# Substitutions in a minibinder against a VapC family toxin

The target is a type II toxin-antitoxin system VapC family toxin from Alphaproteobacteria.

Target sequence: MSIAVLDSSAFLALVYGETGGEIVAERCRNGLMSTVNYSEVLTKQVERSQLGGAVTRYAKFLEIAIVDFDRELAEATAQLRRITRDRGLSFGDRACLALAIREKGYVLTADQAWKGLDVGCDIEMIR

Starting binder: QRKKIKKRRRLLEKFLEMVEEVIKEFGDDDDNNFLFLFYTNPEARRELLNILKVFMIVLRKMIKEEEEEDDDDDDDD

Folding the sequences together gives this model.
């Protein structure tokens, strides 16, 4: 079975109960998230002045591994700029994609900029 | 059979831990009762309902996976 790799939008949909969060809950057990995307999710919590425990609770419950952004992933993330530039994918989006490619997994995302992207892994839109 | 019971028990224990964490986080020193918190704190209520929703989805998925395993494992003619 292919491993789900969550971008920030998918994890936020899960944590805040947004549209598509049900799909994330079904798919993401034992999944992966880059420390870059993890930081983005925590940043949203800070910006919303919300309690700091929610993100880690869901990651722990679903056994989502938070994978360090190492040198190899940094290089891969940079290379992805060429094929993602026209879609406006952020640094964090490319970090997510690089992790998914390395792990031979697929991306879960709510961000429409990913739709139809022809890269080295499958992408599932949660909404 | 015993593996299925252990998996379900672990999932339930993790769910209870999540609920307990929310109760501690939103509760007072003297008043961390689930029922009190649920009816008096809208933010805690929303979090508890989402935790329940996610738990139900994961549990249903686990049960479906176990049923598929039973079909494969029970064939021992």
């Amino acid at each position: 079975m292919s491993i789900a790799v969550l971008d920030s939008s998918a994890f936020l949909a899960l944590v805040y109960g947004e549209t598509g969060g049900e799909i994330v809950a079904e798919r993401c057990r034992n999944g992966l998230m880059s420390t870059v995307n993890y930081s983005e999710v925590l940043t949203k919590q800070v910006e919303r002045s919300q309690l700091g425990g929610a993100v880690t609770r869901y990651a722990k419950f679903l056994e989502i591994a938070i994978v360090d952004f190492d040198r190899e992933l940094a290089e891969a993330t940079a290379q992805l700029r060429r094929i993602t530039r026209d879609r406006g994918l952020s640094f964090g989006d490319r970090a997510c994609l690089a992790l998914a490619i390395r792990e031979k997994g697929y991306v879960l995302t709510a961000d429409q900029a990913w739709k139809g992207l022809d890269v080295g892994c499958d992408i599932e839109m949660i909404r | 059979q015993r593996k299925k019971i252990k998996k379900r028990r672990r999932l339930l224990e993790k769910f209870l831990e999540m609920v307990e964490e929310v109760i501690k986080e939103f509760g007072d020193d003297d008043d961390n009762n689930f029922l009190f918190l649920f009816y008096t704190n809208p933010e805690a209520r929303r979090e508890l309902l989402n935790i329940l929703k996610v738990f139900m989805i994961v549990l249903r998925k686990m049960i479906k996976e176990e049923e598929e395993e039973d079909d494969d494992d029970d064939d021992d003619d």

All structures and outcomes here are computed predictions, and none has been confirmed by experiment.

## R46->H/K61->L/E65->L

What do these helix 3 substitutions do to the starting binder, the first baseline?

Prediction: A large loss. Binder H46 packs against target Q50, and binder L61 against target A25 and E26. However, binder L65 cannot keep the salt bridge to target R29, and binder K53 loses its bridge to target E22. The new packing may not repay the lost charge pairs.

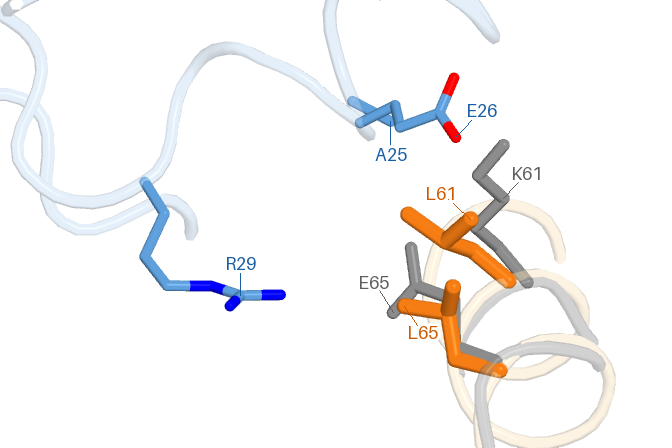
K61->L/E65->L near target A25, E26 and R29 (blue), with old side chains gray, new ones orange and the old binder overlaid on the new pose. In every panel, a dashed line is a polar contact in that particular model; only those that persist from model to model count as bonds in the text.

## F26->M/E47->V

What about methionine in helix 1 and valine in helix 3?

Prediction: Little changes, and the baseline stays. Binder F26 only grazes target L51, and methionine finds no lasting contact. Binder V47 gives up a salt bridge to target R57, suggesting that this bridge is dispensable.

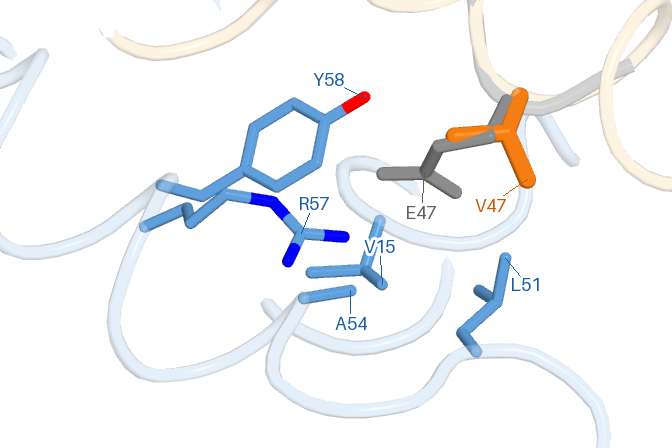
E47->V near target A54, R57 and Y58.

## I51->V/F55->N

How does helix 3 respond to a shorter side chain and a polar one?

Prediction: Binding is greatly impaired. In the baseline, binder F55 rests against target F61, and binder I51 brushes target Y58. The variant cannot be placed reliably on the target, so lost hydrophobic packing is only a plausible explanation.

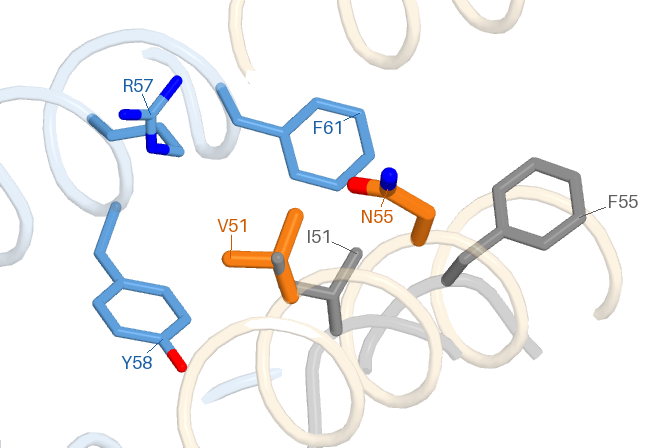
I51->V/F55->N with target R57, Y58 and F61.

## K14->N/M18->A

What if two long side chains in helix 1 are shortened?

Prediction: A gain, making this the new baseline. Binder N14 keeps lysine's packing and hydrogen bond at target F61, while the salt bridge to target E63 passes to binder R10. Binder A18 still touches target R57 and F61 but leaves Y58, and binder F15 now meets target F61. Less bulk may let the helix settle differently, though neither substitution is tested alone.

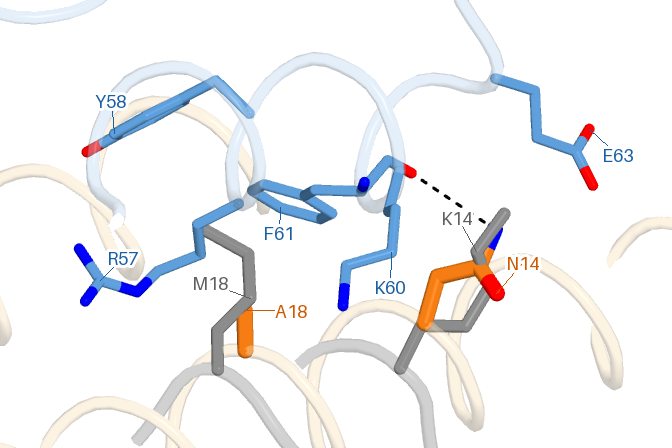
K14->N/M18->A beside target R57, Y58, F61 and E63.

## F15->I/V22->A

How does trimming two other helix 1 residues turn out?

Prediction: The variant comes out far behind. Binder I15 still contacts target F61, but binder A22 hardly reaches target R57, where valine packs. Binder E21 also loses its bridge to that arginine, and binder I51 leaves target F61. Looser contact around both target residues may be responsible.

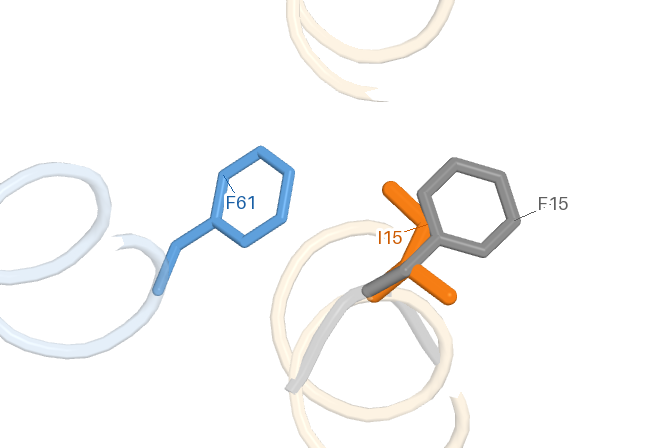
F15->I beside target F61.

## R10->F/E17->Y/E25->D

What do two aromatic rings and a shorter acid do in helix 1?

Prediction: They strongly destabilize the complex. Binder Y17 gains packing against target K60, but binder F10 cannot form arginine's salt bridge to target E63. Binder D25 still pairs with target R57 while losing target L51 and a hydrogen bond to the target G52 backbone. Both charge and reach may matter.

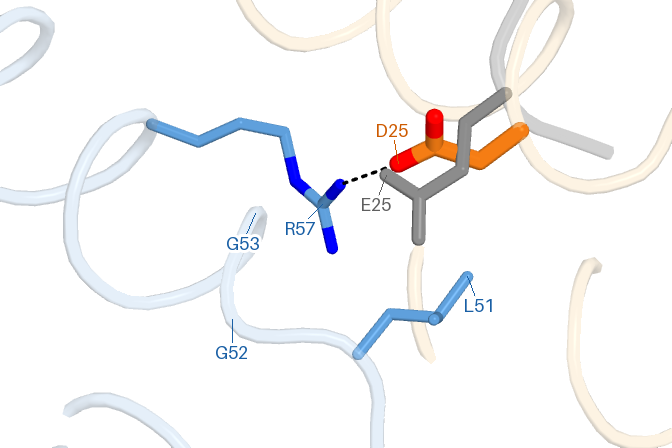
E25->D near target L51, G52 and R57.

## N50->H/I51->L/D77->N

What follows from two substitutions in helix 3 and one at the tail's end?

Prediction: Binding improves, and all three join the baseline. Binder H50 keeps asparagine's hydrogen bonds to the backbone of target L14 and V15 and adds packing against target Y58. Binder L51 extends isoleucine's contact with target F61 to R57 and Y58, and its backbone hydrogen-bonds to that tyrosine. Binder N77 makes no stable contact, so a closer fit around target Y58 is the likelier cause.

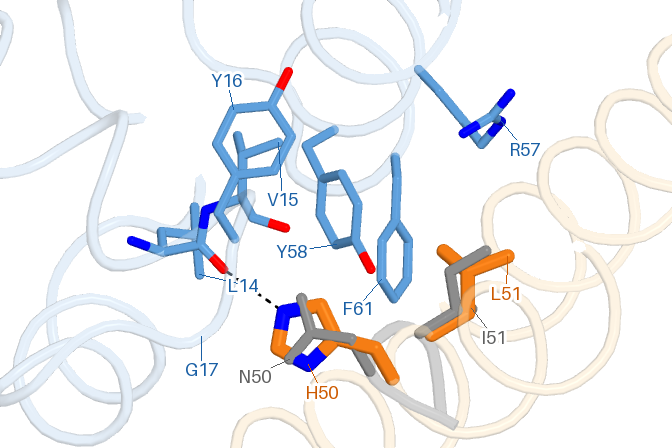
N50->H/I51->L among target L14, V15, R57, Y58 and F61.

## N14->S/E25->V/K61->L

How do serine and valine in helix 1 fare alongside leucine in helix 3?

Prediction: Binding is sharply diminished. Binder S14 lacks asparagine's hydrogen bonds to target F61 and E63, and binder V25 touches target L51 without bridging to R57. Binder L61 packs against target E26, which apparently cannot offset the missing polar contacts.

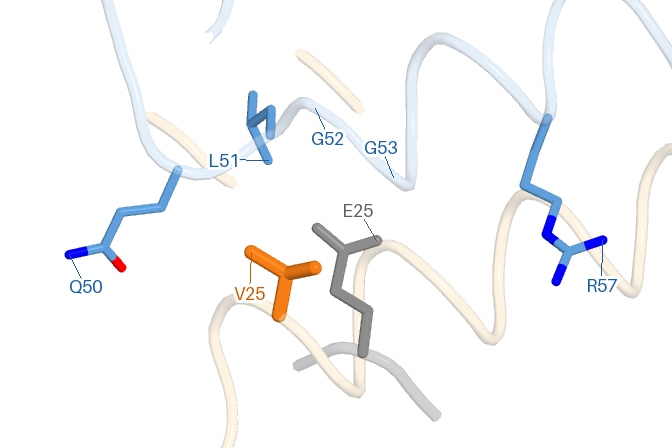
E25->V near target L51, G52 and R57.

## F38->A/K61->Q

What happens when helix 2 loses a ring and helix 3 a charge?

Prediction: Essentially no change, so neither is kept. Binder position 38 has no lasting target contact either way. Binder Q61 packs against target E26 and removes a positive charge near target R27, suggesting that this repulsion costs little.

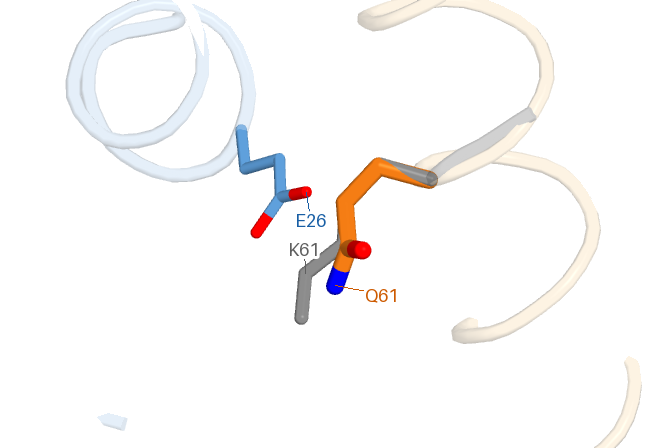
K61->Q beside target E26.

## I5->T/F15->Y/K61->Q

What if that glutamine comes with two new hydroxyl groups in helix 1?

Prediction: The variant draws roughly level, and the baseline stands. Binder T5 stays off the interface, binder Y15 packs against target F61 as phenylalanine does, and binder Q61 again meets target E26. Either aromatic ring seems acceptable at position 15.

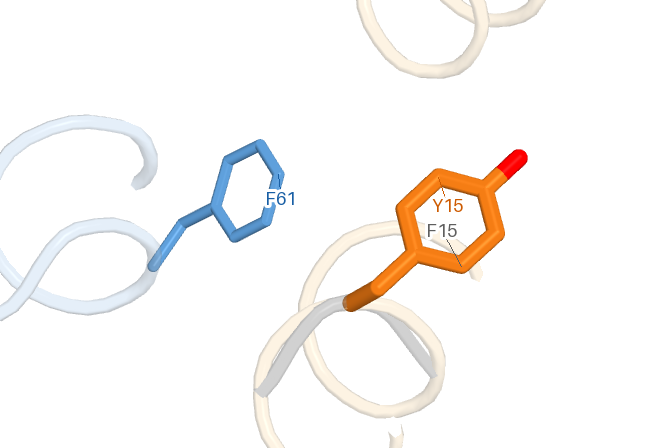
F15->Y beside target F61.

## A18->G/E25->D/V58->I

What comes of removing a carbon at two helix 1 sites and adding one in helix 3?

Prediction: A large loss. Binder G18 nearly loses contact with target R57. Binder D25 keeps its salt bridge but shifts from target L51 to G52. Binder I58 preserves packing against target L62, while binder E65 loses its bridge to target R29. That bridge and thinner packing around target R57 may both contribute, as may glycine's tendency to loosen helices.

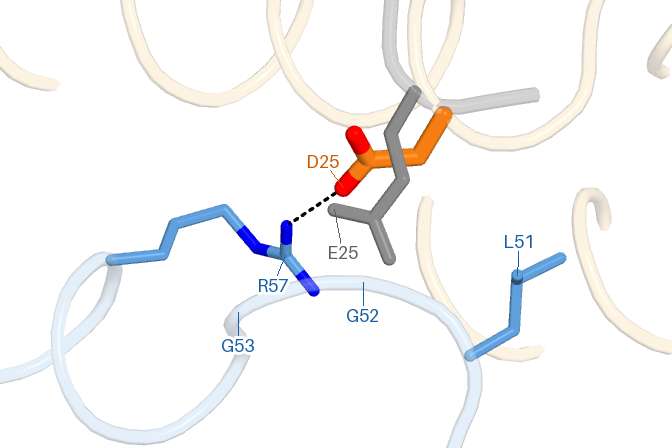
E25->D with target L51, G52, G53 and R57.

## E25->L/E43->L/E47->L

How does exchanging glutamates for leucines in helices 1 and 3 play out?

Prediction: The complex is greatly destabilized. Binder positions 25 and 47 both lose salt bridges to target R57, and only binder L25 of the new leucines finds packing, against target L51. Since valine is tolerated at 47, the cost probably comes from position 25 or from removing several acids together.

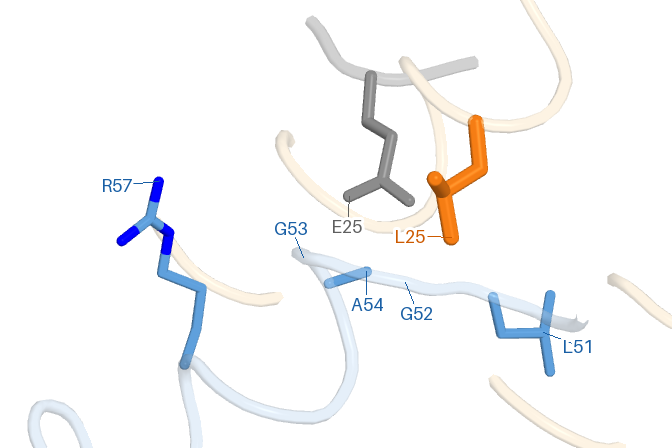
E25->L near target L51, A54 and R57.

## E25->Y/H50->V

What if helix 1 gains a ring while helix 3 gives one up?

Prediction: This variant comes out behind. Binder Y25 lies against target G52 instead of engaging target L51 and R57. Binder V50 touches target G17 but lacks histidine's hydrogen bonds and its packing against target Y58. Either substitution could explain the loss.

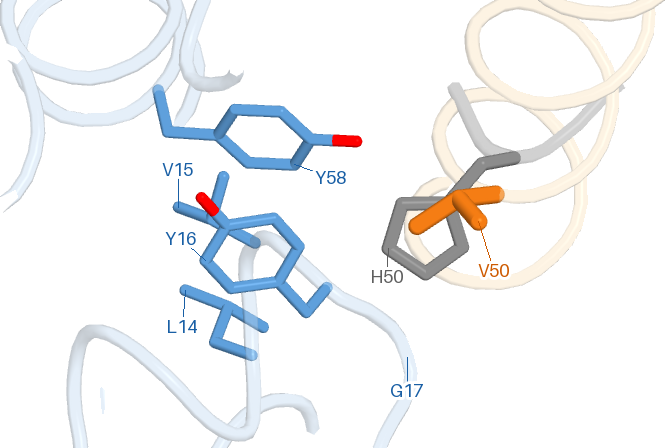
H50->V near target L14, V15, G17 and Y58.

## E13->S/F15->Y

How does tyrosine at 15 behave with a nearby serine in helix 1?

Prediction: Binding is about unchanged, and the baseline remains. Binder position 13 has no steady partner before or after, and binder Y15 again keeps the contact with target F61. The added hydroxyl appears to offer nothing extra.

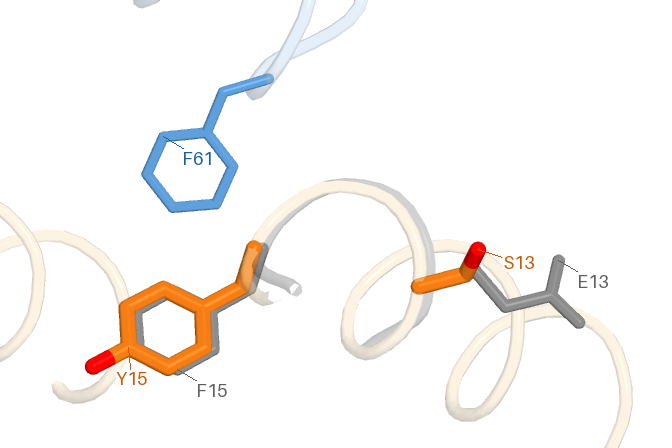
E13->S/F15->Y with target F61.

## E25->T/E43->Y/L51->Y

What do threonine in helix 1 and two tyrosines in helix 3 bring?

Prediction: They severely impair binding. Binder Y51 retains leucine's packing partners and hydrogen-bonds to target R57, but the backbone bond to target Y58 disappears. Binder Y43 finds no stable contact, and binder T25 loses both target L51 and the bridge to R57. Losing glutamate is a recurring suspect, though tyrosine's bulk at 51 could also matter.

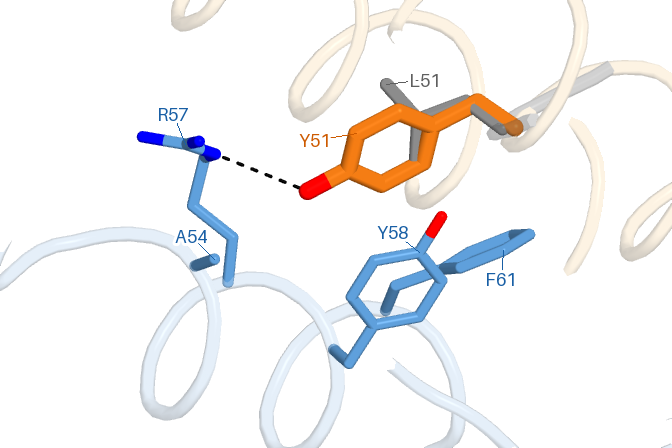
Binder L51->Y among target A54, R57, Y58 and F61.

## H50->A/K61->N/M62->T

What is the effect of three smaller side chains along helix 3?

Prediction: The variant falls far behind. Binder A50 cannot make histidine's hydrogen bonds and only skims target Y58. Binder N61 bonds to the target E26 backbone, but target R29 loses packing from binder M62 and its bridge to binder E65. The helix seems to loosen at two sites.

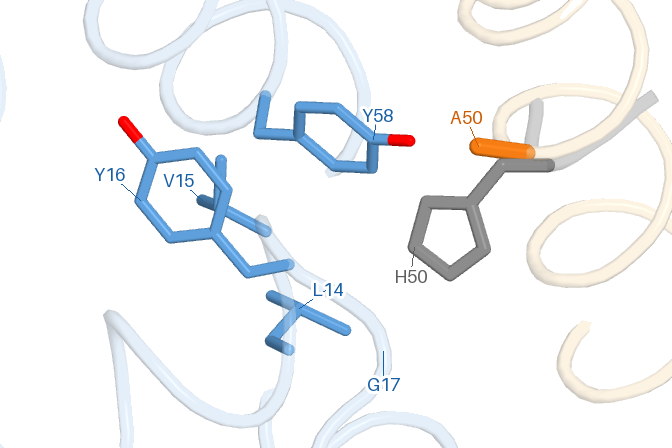
H50->A near target L14, V15 and Y58.

## The resulting design

The best design carries K14->N/M18->A/N50->H/I51->L/D77->N. It comes out far ahead of the start in the prediction, with a confidently modelled interface.

Final binder: QRKKIKKRRRLLENFLEAVEEVIKEFGDDDDNNFLFLFYTNPEARRELLHLLKVFMIVLRKMIKEEEEEDDDDDDDN

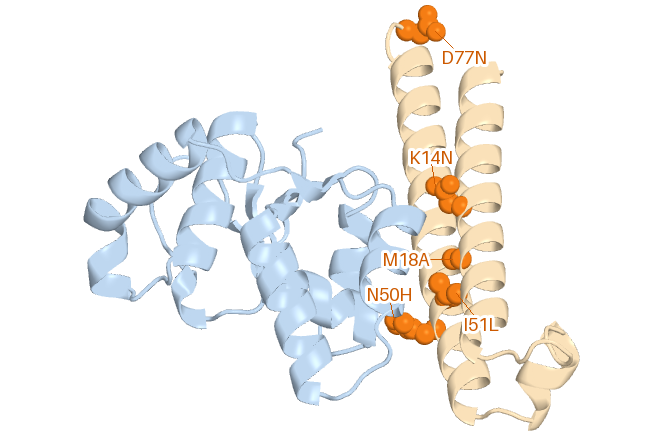
The whole final complex, with the target pale blue, the binder pale orange and side chains that differ from the start as orange spheres.

## What this target wants from a binder

The predictions favor hydrophobic packing around target Y58 and F61, supplied by binder L51, V54, F55 and an aromatic residue at 15. Beside this patch, they favor side chains that both pack and hydrogen-bond to the target backbone: histidine at binder position 50 and asparagine at 14.

Around target R57, they favor compact nonpolar residues, binder A18 and V22, together with binder glutamates E21 and E25. Every variant replacing binder E25 falls behind, even with aspartate, suggesting that length matters as well as charge. Binder R10, K53 and E65 complete the rim by pairing with target E63, E22 and R29, respectively.

The predictions argue against trading these polar contacts for hydrophobic ones, shrinking binder A18 or V22, or making the central patch smaller and more polar. Binder positions 5, 13, 26, 38, 47 and 61 each tolerate at least one replacement. Because substitutions always come in groups, each preference at a single position remains an inference.